# Side-chain changes in a nanobody against ribosomal protein bS16

The nanobody studied here covers a helix and the neighbouring strands and loops of small ribosomal subunit protein bS16 from Chloroflexus aggregans. This surface offers aromatic and aliphatic side chains, exposed backbone and a few charged groups.

Target sequence: MVKIRLRRTGKTKQPSYRIVVADSRSPRDGKFIETIGYYLPTRQPKVLEVNADRARYWLGVGAQPTDVVVKLLKRVNILDEQGKVVAES

Starting nanobody: EVQLVESGGGLVQPGGSLTLSCAASGSLSSLYIVAWYRQAPGKKRELVAGIDSRGSPIYMDSVKGRFTISRDNAKNSVYLQMNSLRAEDTAVYYCAAVSYGEYGLSYWGQGTLVTVSS

The predicted pose of the binder on its target:
């Protein structure tokens, strides 16, 4: 199963995350297929950046975002409130 | 409506090669993404590779460097070239697709069996 999940990259007091596509059998902080964004929750303002084309591609082939990633994708309008992929036009 | 038909499966020795074909009954150009999935006995169906309408491929790590996906819109077909086959590649291989304006793989073929004998 392909997942879209957060990979921690920051230190304990300044967590930062990459949003990655990975095989579900891989450890959370281990091997991954592709980075599609990053999330810096302690910045002011908070930083959330996602490559929409790559996210839509992986979602289209059936990648499963974790619950936290679903929330992030909704914030950047890649997923709607029902969790469906928002078409560009 | 689109129907997908896989072909090219068979028995092959480890280290061997096979080419799978996926023929679409409608225009392949109406399909945004075509993907190959496989299901080994007793396991869940898993993604192998995908290709979008621009020909941009994705591969799972287990097949990267050994498999090549390609798309031929003139022949209404998608191909999976499988090289350096291993026993772990033994599975039923499915072609699946999503059309423009849809998300999630909406069309599935019936599958073609690939057996890599050890």

Numbering runs sequentially along each chain and follows no antibody scheme. All structures and outcomes here are predictions, with no affinity measurements behind them.

At the start, binder I33, D52, S56, I58 and L105 gather around Y57, W58, G60 and V61 of the target helix, while binder Y103 reaches target V85. In the framework, Y37 hydrogen-bonds to the backbone of target V61, E46 forms a salt bridge with target R25, and L47 and M60 both rest against target V2. Each step alters the parent sequence, meaning the best design so far, and is compared with it.

Step 1. I51K/S56T alters CDR2, where I51 grazes target Y57 and S56 hydrogen-bonds to it through the binder's backbone. The variant ranks lower and is set aside. It cannot be placed reliably on the target. Lysine may disturb a hydrophobic position supporting the loop, or branched threonine may strain the turn, but the two effects cannot be separated.

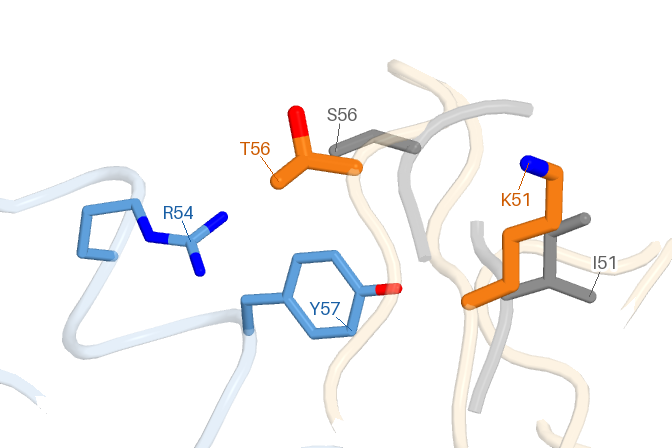
I51K/S56T is laid onto the parent's pose near target R54 and Y57, with old side chains gray, new ones orange and target residues blue. Dashes in these pictures mark polar contacts in a single prediction; the description keeps to bonds found in a majority of the models.

Step 2. G50R gives a long, charged side chain to a CDR2 glycine that lightly touches target Y57. By the model, the result is less likely to bind, so glycine stays. No dependable complex emerges, possibly because there is too little room for arginine so close to the helix.

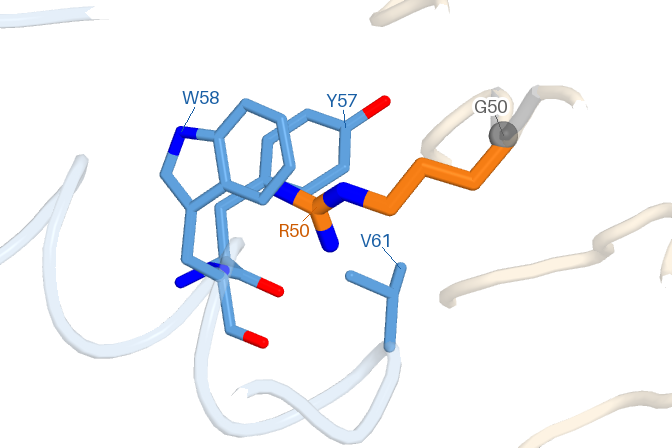
G50R is overlaid on the parent's pose beside target Y57, W58 and V61.

Step 3. G104R replaces a CDR3 glycine in marginal contact with target G60. The variant ranks higher and becomes the parent sequence. The arginine itself only brushes G60, but binder V98 now packs against that residue. The benefit may be indirect, since replacing a flexible glycine can restrict a loop to shapes that present its other residues well.

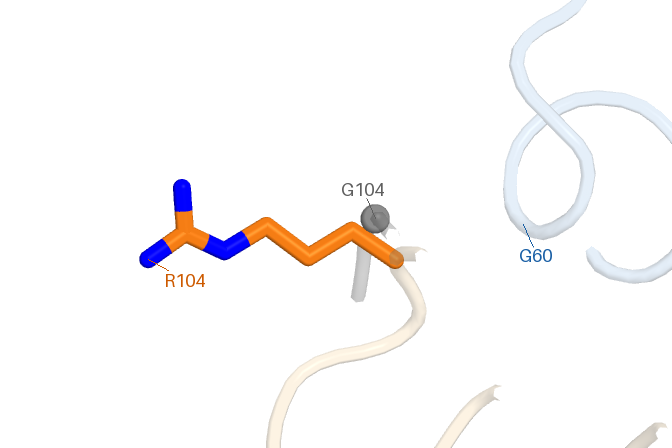
G104R is shown with target G60.

Step 4. I33A shortens a CDR1 side chain that lies against target Y57 and V61. The modelled interface improves, and the change is carried forward. Alanine makes only slight contact with Y57, while binder S56 gains a hydrogen bond to target R54. Less bulk here may let the neighbouring loops settle against the helix, outweighing the hydrophobic contact given up.

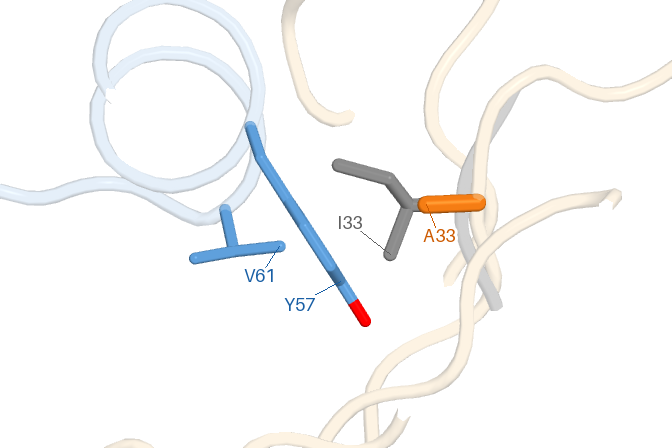
I33A is shown beside target Y57 and V61.

Step 5. S56L replaces the CDR2 serine that hydrogen-bonds to target R54 and, through its backbone, to target Y57. This is a much poorer predicted binder, and serine is retained. The model finds no convincing arrangement for the pair. Leucine cannot bond to R54 through its side chain, but the starting design also lacked that bond, so crowding in the turn may matter more.

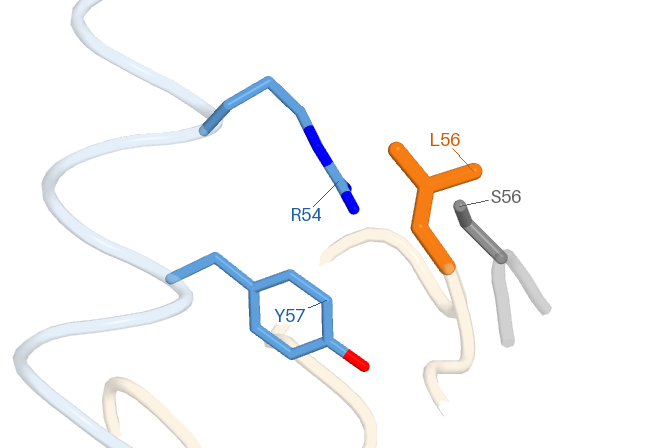
S56L appears with target R54 and Y57.

Step 6. D52N/I58L makes two changes in CDR2. D52 contacts target Y57 and bonds to it through the binder's backbone, while I58 lies against target Y57, W58 and V61. The pair ranks lower and is dropped. Both new residues preserve those contacts, and binder A35 and Y103 gain contacts with target V61 and K84, respectively. However, binder Y32 loses its packing with target Y57, S56 its bond to target R54, and Y103 its packing with target R56. This rearrangement may be the cost, though neither change can be blamed alone.

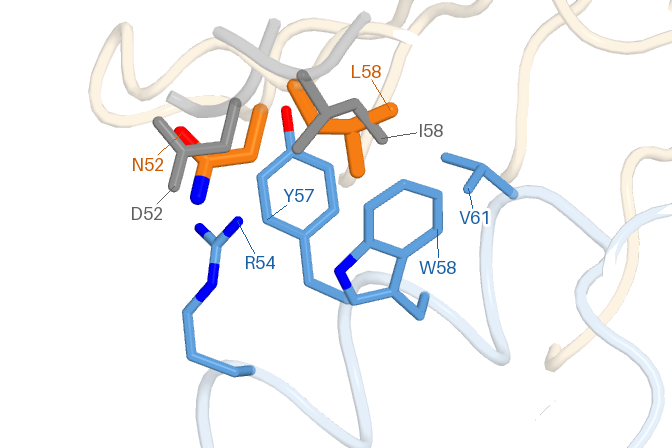
D52N/I58L is shown among target R54, Y57, W58 and V61.

Step 7. P57A removes a proline from the binder's CDR2 that only skims target Y57. The change is predicted to be severely damaging and is not kept. No reliable binding geometry remains, which so slight a contact does not explain. Proline restricts the backbone and may hold its neighbours, binder S56 and I58, in position.

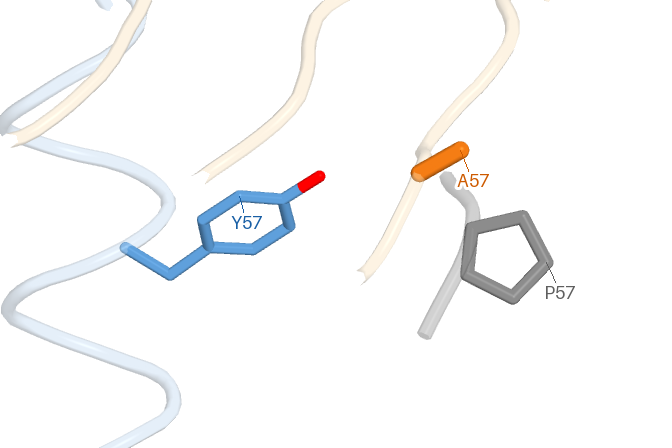
Binder P57A is shown next to target Y57.

Step 8. Y32F/G50L spans CDR1 and CDR2. Y32 rests on target Y57 and hydrogen-bonds to the backbone of target D53 and Y57, while the backbone of G50 bonds to Y57. The variant ranks far lower, leaving the parent sequence unchanged. Its placement on the target is uncertain. Phenylalanine lacks tyrosine's bonding hydroxyl, and leucine adds bulk where arginine fared poorly, so either or both could be responsible.

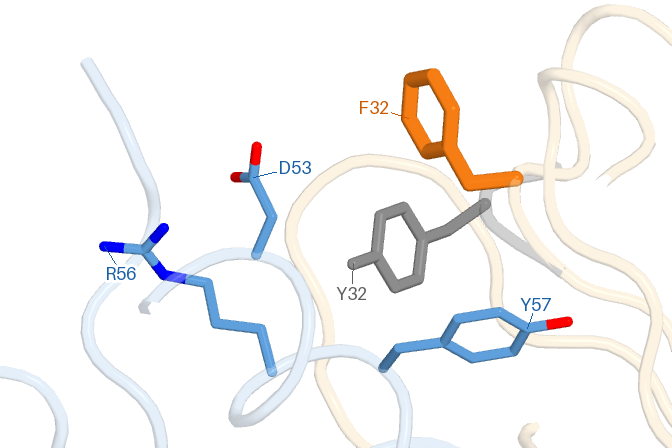
Y32F is laid onto the parent's pose near target D53, R56 and Y57.

Step 9. D52N/V98S changes the aspartate that contacts and backbone-bonds to target Y57, along with a CDR3 valine touching target G60 and V61. The model finds this variant far more likely to bind, and it becomes the parent sequence. N52 keeps the aspartate's contacts, while S98 stays against G60 and adds a hydrogen bond to its backbone. Binder Y32 and L105 also gain contact with G60, and A35 with V61, although L47 leaves V61 and S56 loses its bond to target R54. A small hydroxyl group plausibly suits the exposed backbone at G60, but neither change is tested alone, so the credit belongs to the pair.

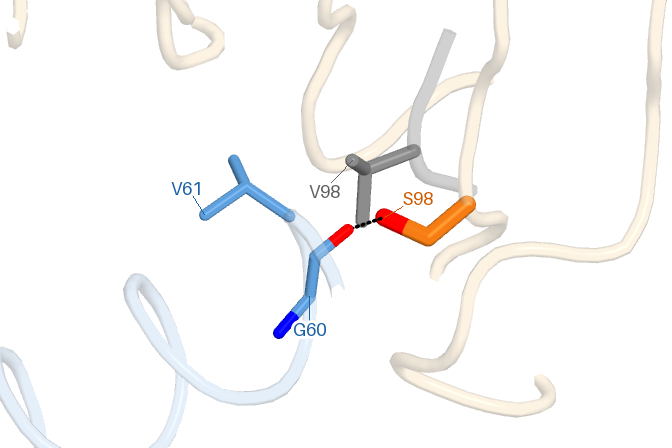
V98S is shown with target G60 and V61.

Step 10. L105V shortens the CDR3 leucine that covers target G60, V61 and G62. The outcome is a much poorer predicted binder, so leucine remains. The variant has no well-defined position on the target. Valine is also hydrophobic, but it branches nearer the backbone and probably cannot reach across the end of the helix.

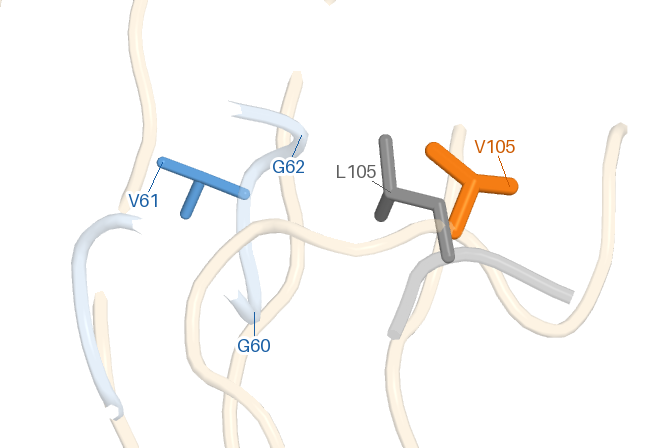
L105V is overlaid on the parent's pose beside target G60, V61 and G62.

Step 11. S98I replaces the serine that touches target G60 and hydrogen-bonds to its backbone. The modelled interface deteriorates sharply, and the change is rejected. Isoleucine still touches G60 but makes no hydrogen bond. Binder L105 loses target G60 and G62, and L47 loses target V2, suggesting that serine contributes both a bond and room for a close approach.

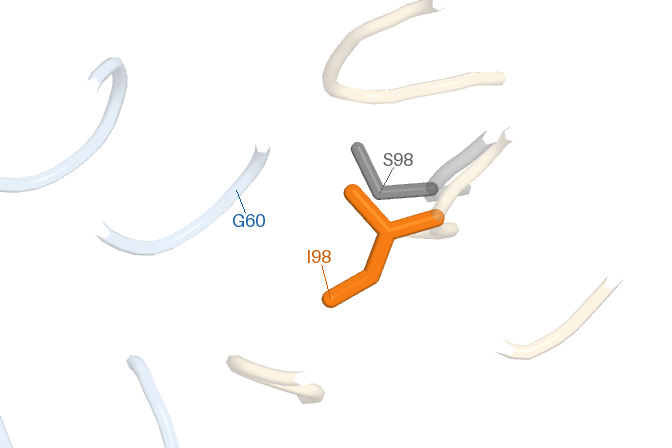
S98I appears beside target G60.

Step 12. N52M exchanges the CDR2 asparagine that lies against target Y57 and bonds to it through the binder's backbone. It ranks far lower, and asparagine stays. Methionine retains the packing but loses the bond, while binder Y32 parts from target G60 and I58 from target V61. A short polar side chain may support the loop shape that this backbone bond requires.

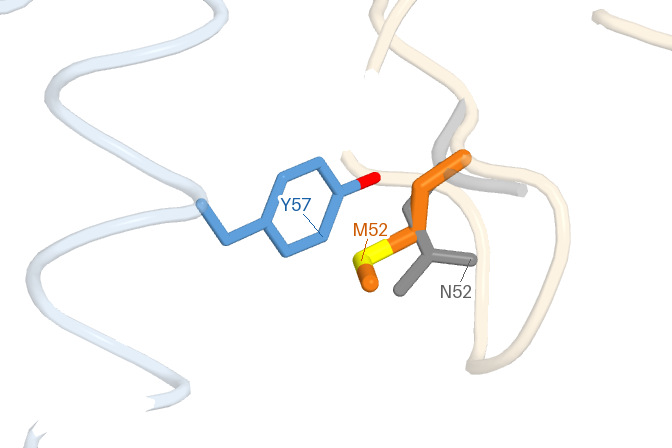
N52M is shown with target Y57.

Step 13. I58Y puts an aromatic ring where the binder's isoleucine nestles among target Y57, W58 and V61. This is predicted to be highly damaging and is discarded. Tyrosine keeps W58 and V61 but loses Y57, and the nanobody shifts. Binder Y32 also leaves Y57, trades packing on target R56 for a bond to its backbone, and meets target L59 and V85. The ring seems too large for the original fit.

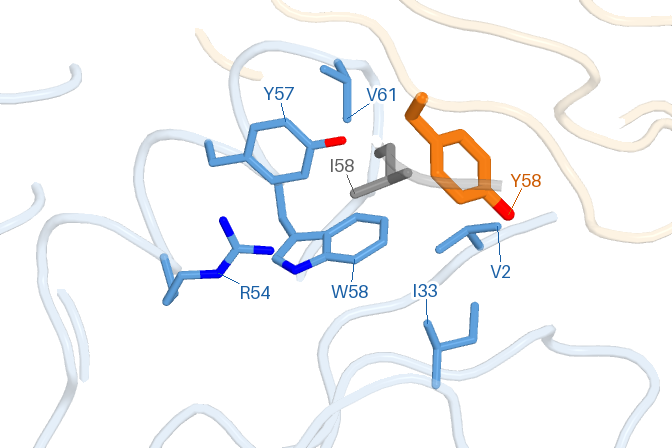
I58Y is shown with target V2, I33, R54, Y57, W58 and V61.

Step 14. G50F/R104L alters CDR2 and CDR3. The backbone of G50 bonds to target Y57, and R104, in the current parent sequence, lies along target L59 and V85 and bonds to the backbone of target G83. By the model, binding becomes far less likely, and neither change is kept. No trustworthy complex is obtained. Phenylalanine may crowd the helix, and leucine lacks arginine's reach and hydrogen-bond donors, but their shares of the loss are unknown.

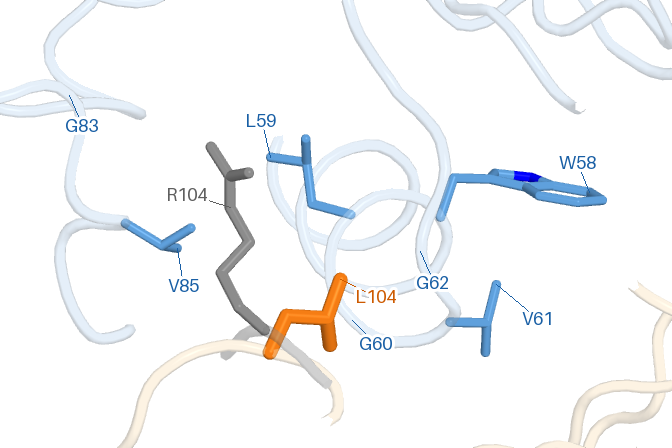
R104L is laid onto the parent's pose near target residues including L59, G60, G83 and V85.

Step 15. Y103A removes a CDR3 ring that contacts target R56, V85 and A87, at a position sharing a backbone-to-backbone hydrogen bond with target G60. The variant ranks far below the parent sequence, which stands. The model cannot settle on a placement. Alanine could in principle keep the backbone bond, so the ring's broad packing is the likelier loss.

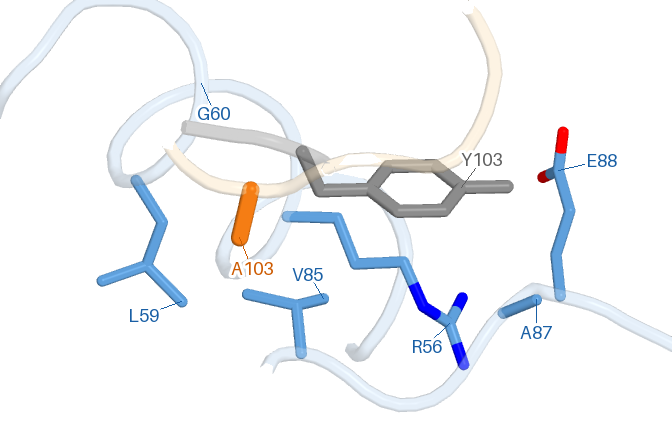
Y103A is overlaid on the parent's pose with target R56, L59, G60, V85, A87 and E88.

Step 16. I51Y enlarges the CDR2 isoleucine that has only glancing contact with target Y57. A far poorer predicted binder results, and isoleucine is retained. The bound arrangement is unresolved, and direct contacts offer little explanation. Together with the earlier lysine variant, this suggests that I51 may support the nanobody's own structure.

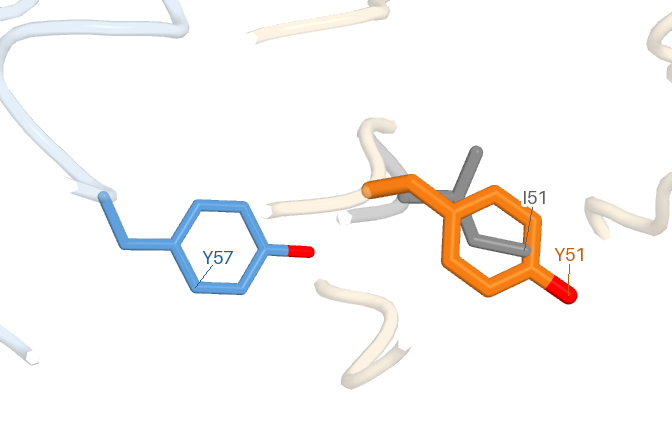
I51Y is laid onto the parent's pose beside target Y57.

Step 17. N52V/S56K changes two CDR2 residues whose backbones bond to target Y57, with N52 also packing against it. The modelled interface deteriorates greatly, and the pair is not adopted. K56 keeps its backbone bond, whereas V52 keeps only the packing. The resemblance to N52M points to a need for polarity at position 52, although lysine may contribute too.

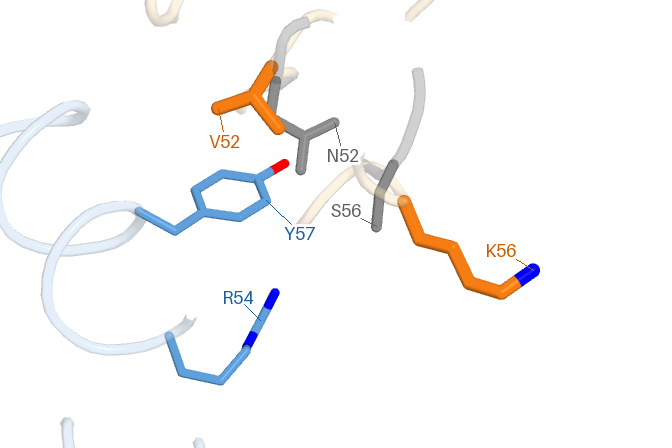
N52V/S56K is shown near target R54 and Y57.

The best design overall comes from step 9. It carries I33A/D52N/V98S/G104R and is a far better predicted binder than the start, with a confidently modelled interface.

Final nanobody: EVQLVESGGGLVQPGGSLTLSCAASGSLSSLYAVAWYRQAPGKKRELVAGINSRGSPIYMDSVKGRFTISRDNAKNSVYLQMNSLRAEDTAVYYCAASSYGEYRLSYWGQGTLVTVSS

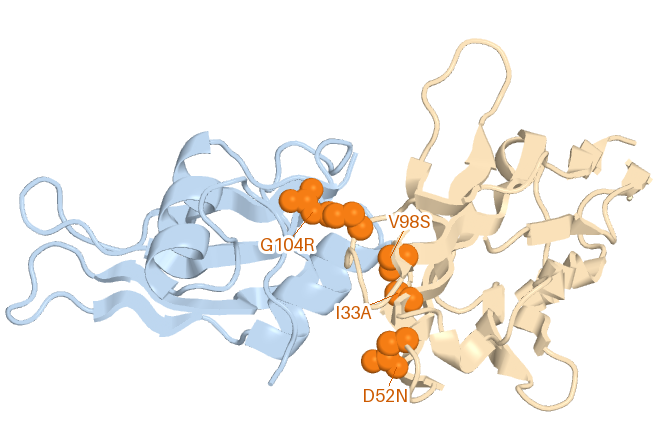
The whole final complex is shown with the target pale blue, the binder pale orange and the side chains that differ from the start as orange spheres.

For this target, the predictions favor a close fit around the helix from R56 to V61, with hydrogen bonds to its exposed backbone. Around target Y57, they favor tyrosine at binder position 32, small residues at 33 and 50, short polar residues at 52 and 56, and isoleucine at 58, which also meets target W58 and V61. Binder I51 and P57 appear worth preserving for loop shape.

Around target G60, the preferred CDR3 has a small hydrogen-bonding serine at 98 and a leucine at 105, while Y103 and R104 extend the contact to the loop bearing target V85. Framework Y37, E46, L47 and M60 supply a hydrogen bond, a salt bridge and hydrophobic packing, although no step varies them.

The predictions disfavor bulk at binder position 50, hydrophobic replacements for the polar residues at 52, 56 and 98, an aromatic ring at 51 or 58, and shortening of the side chains at 103 and 105.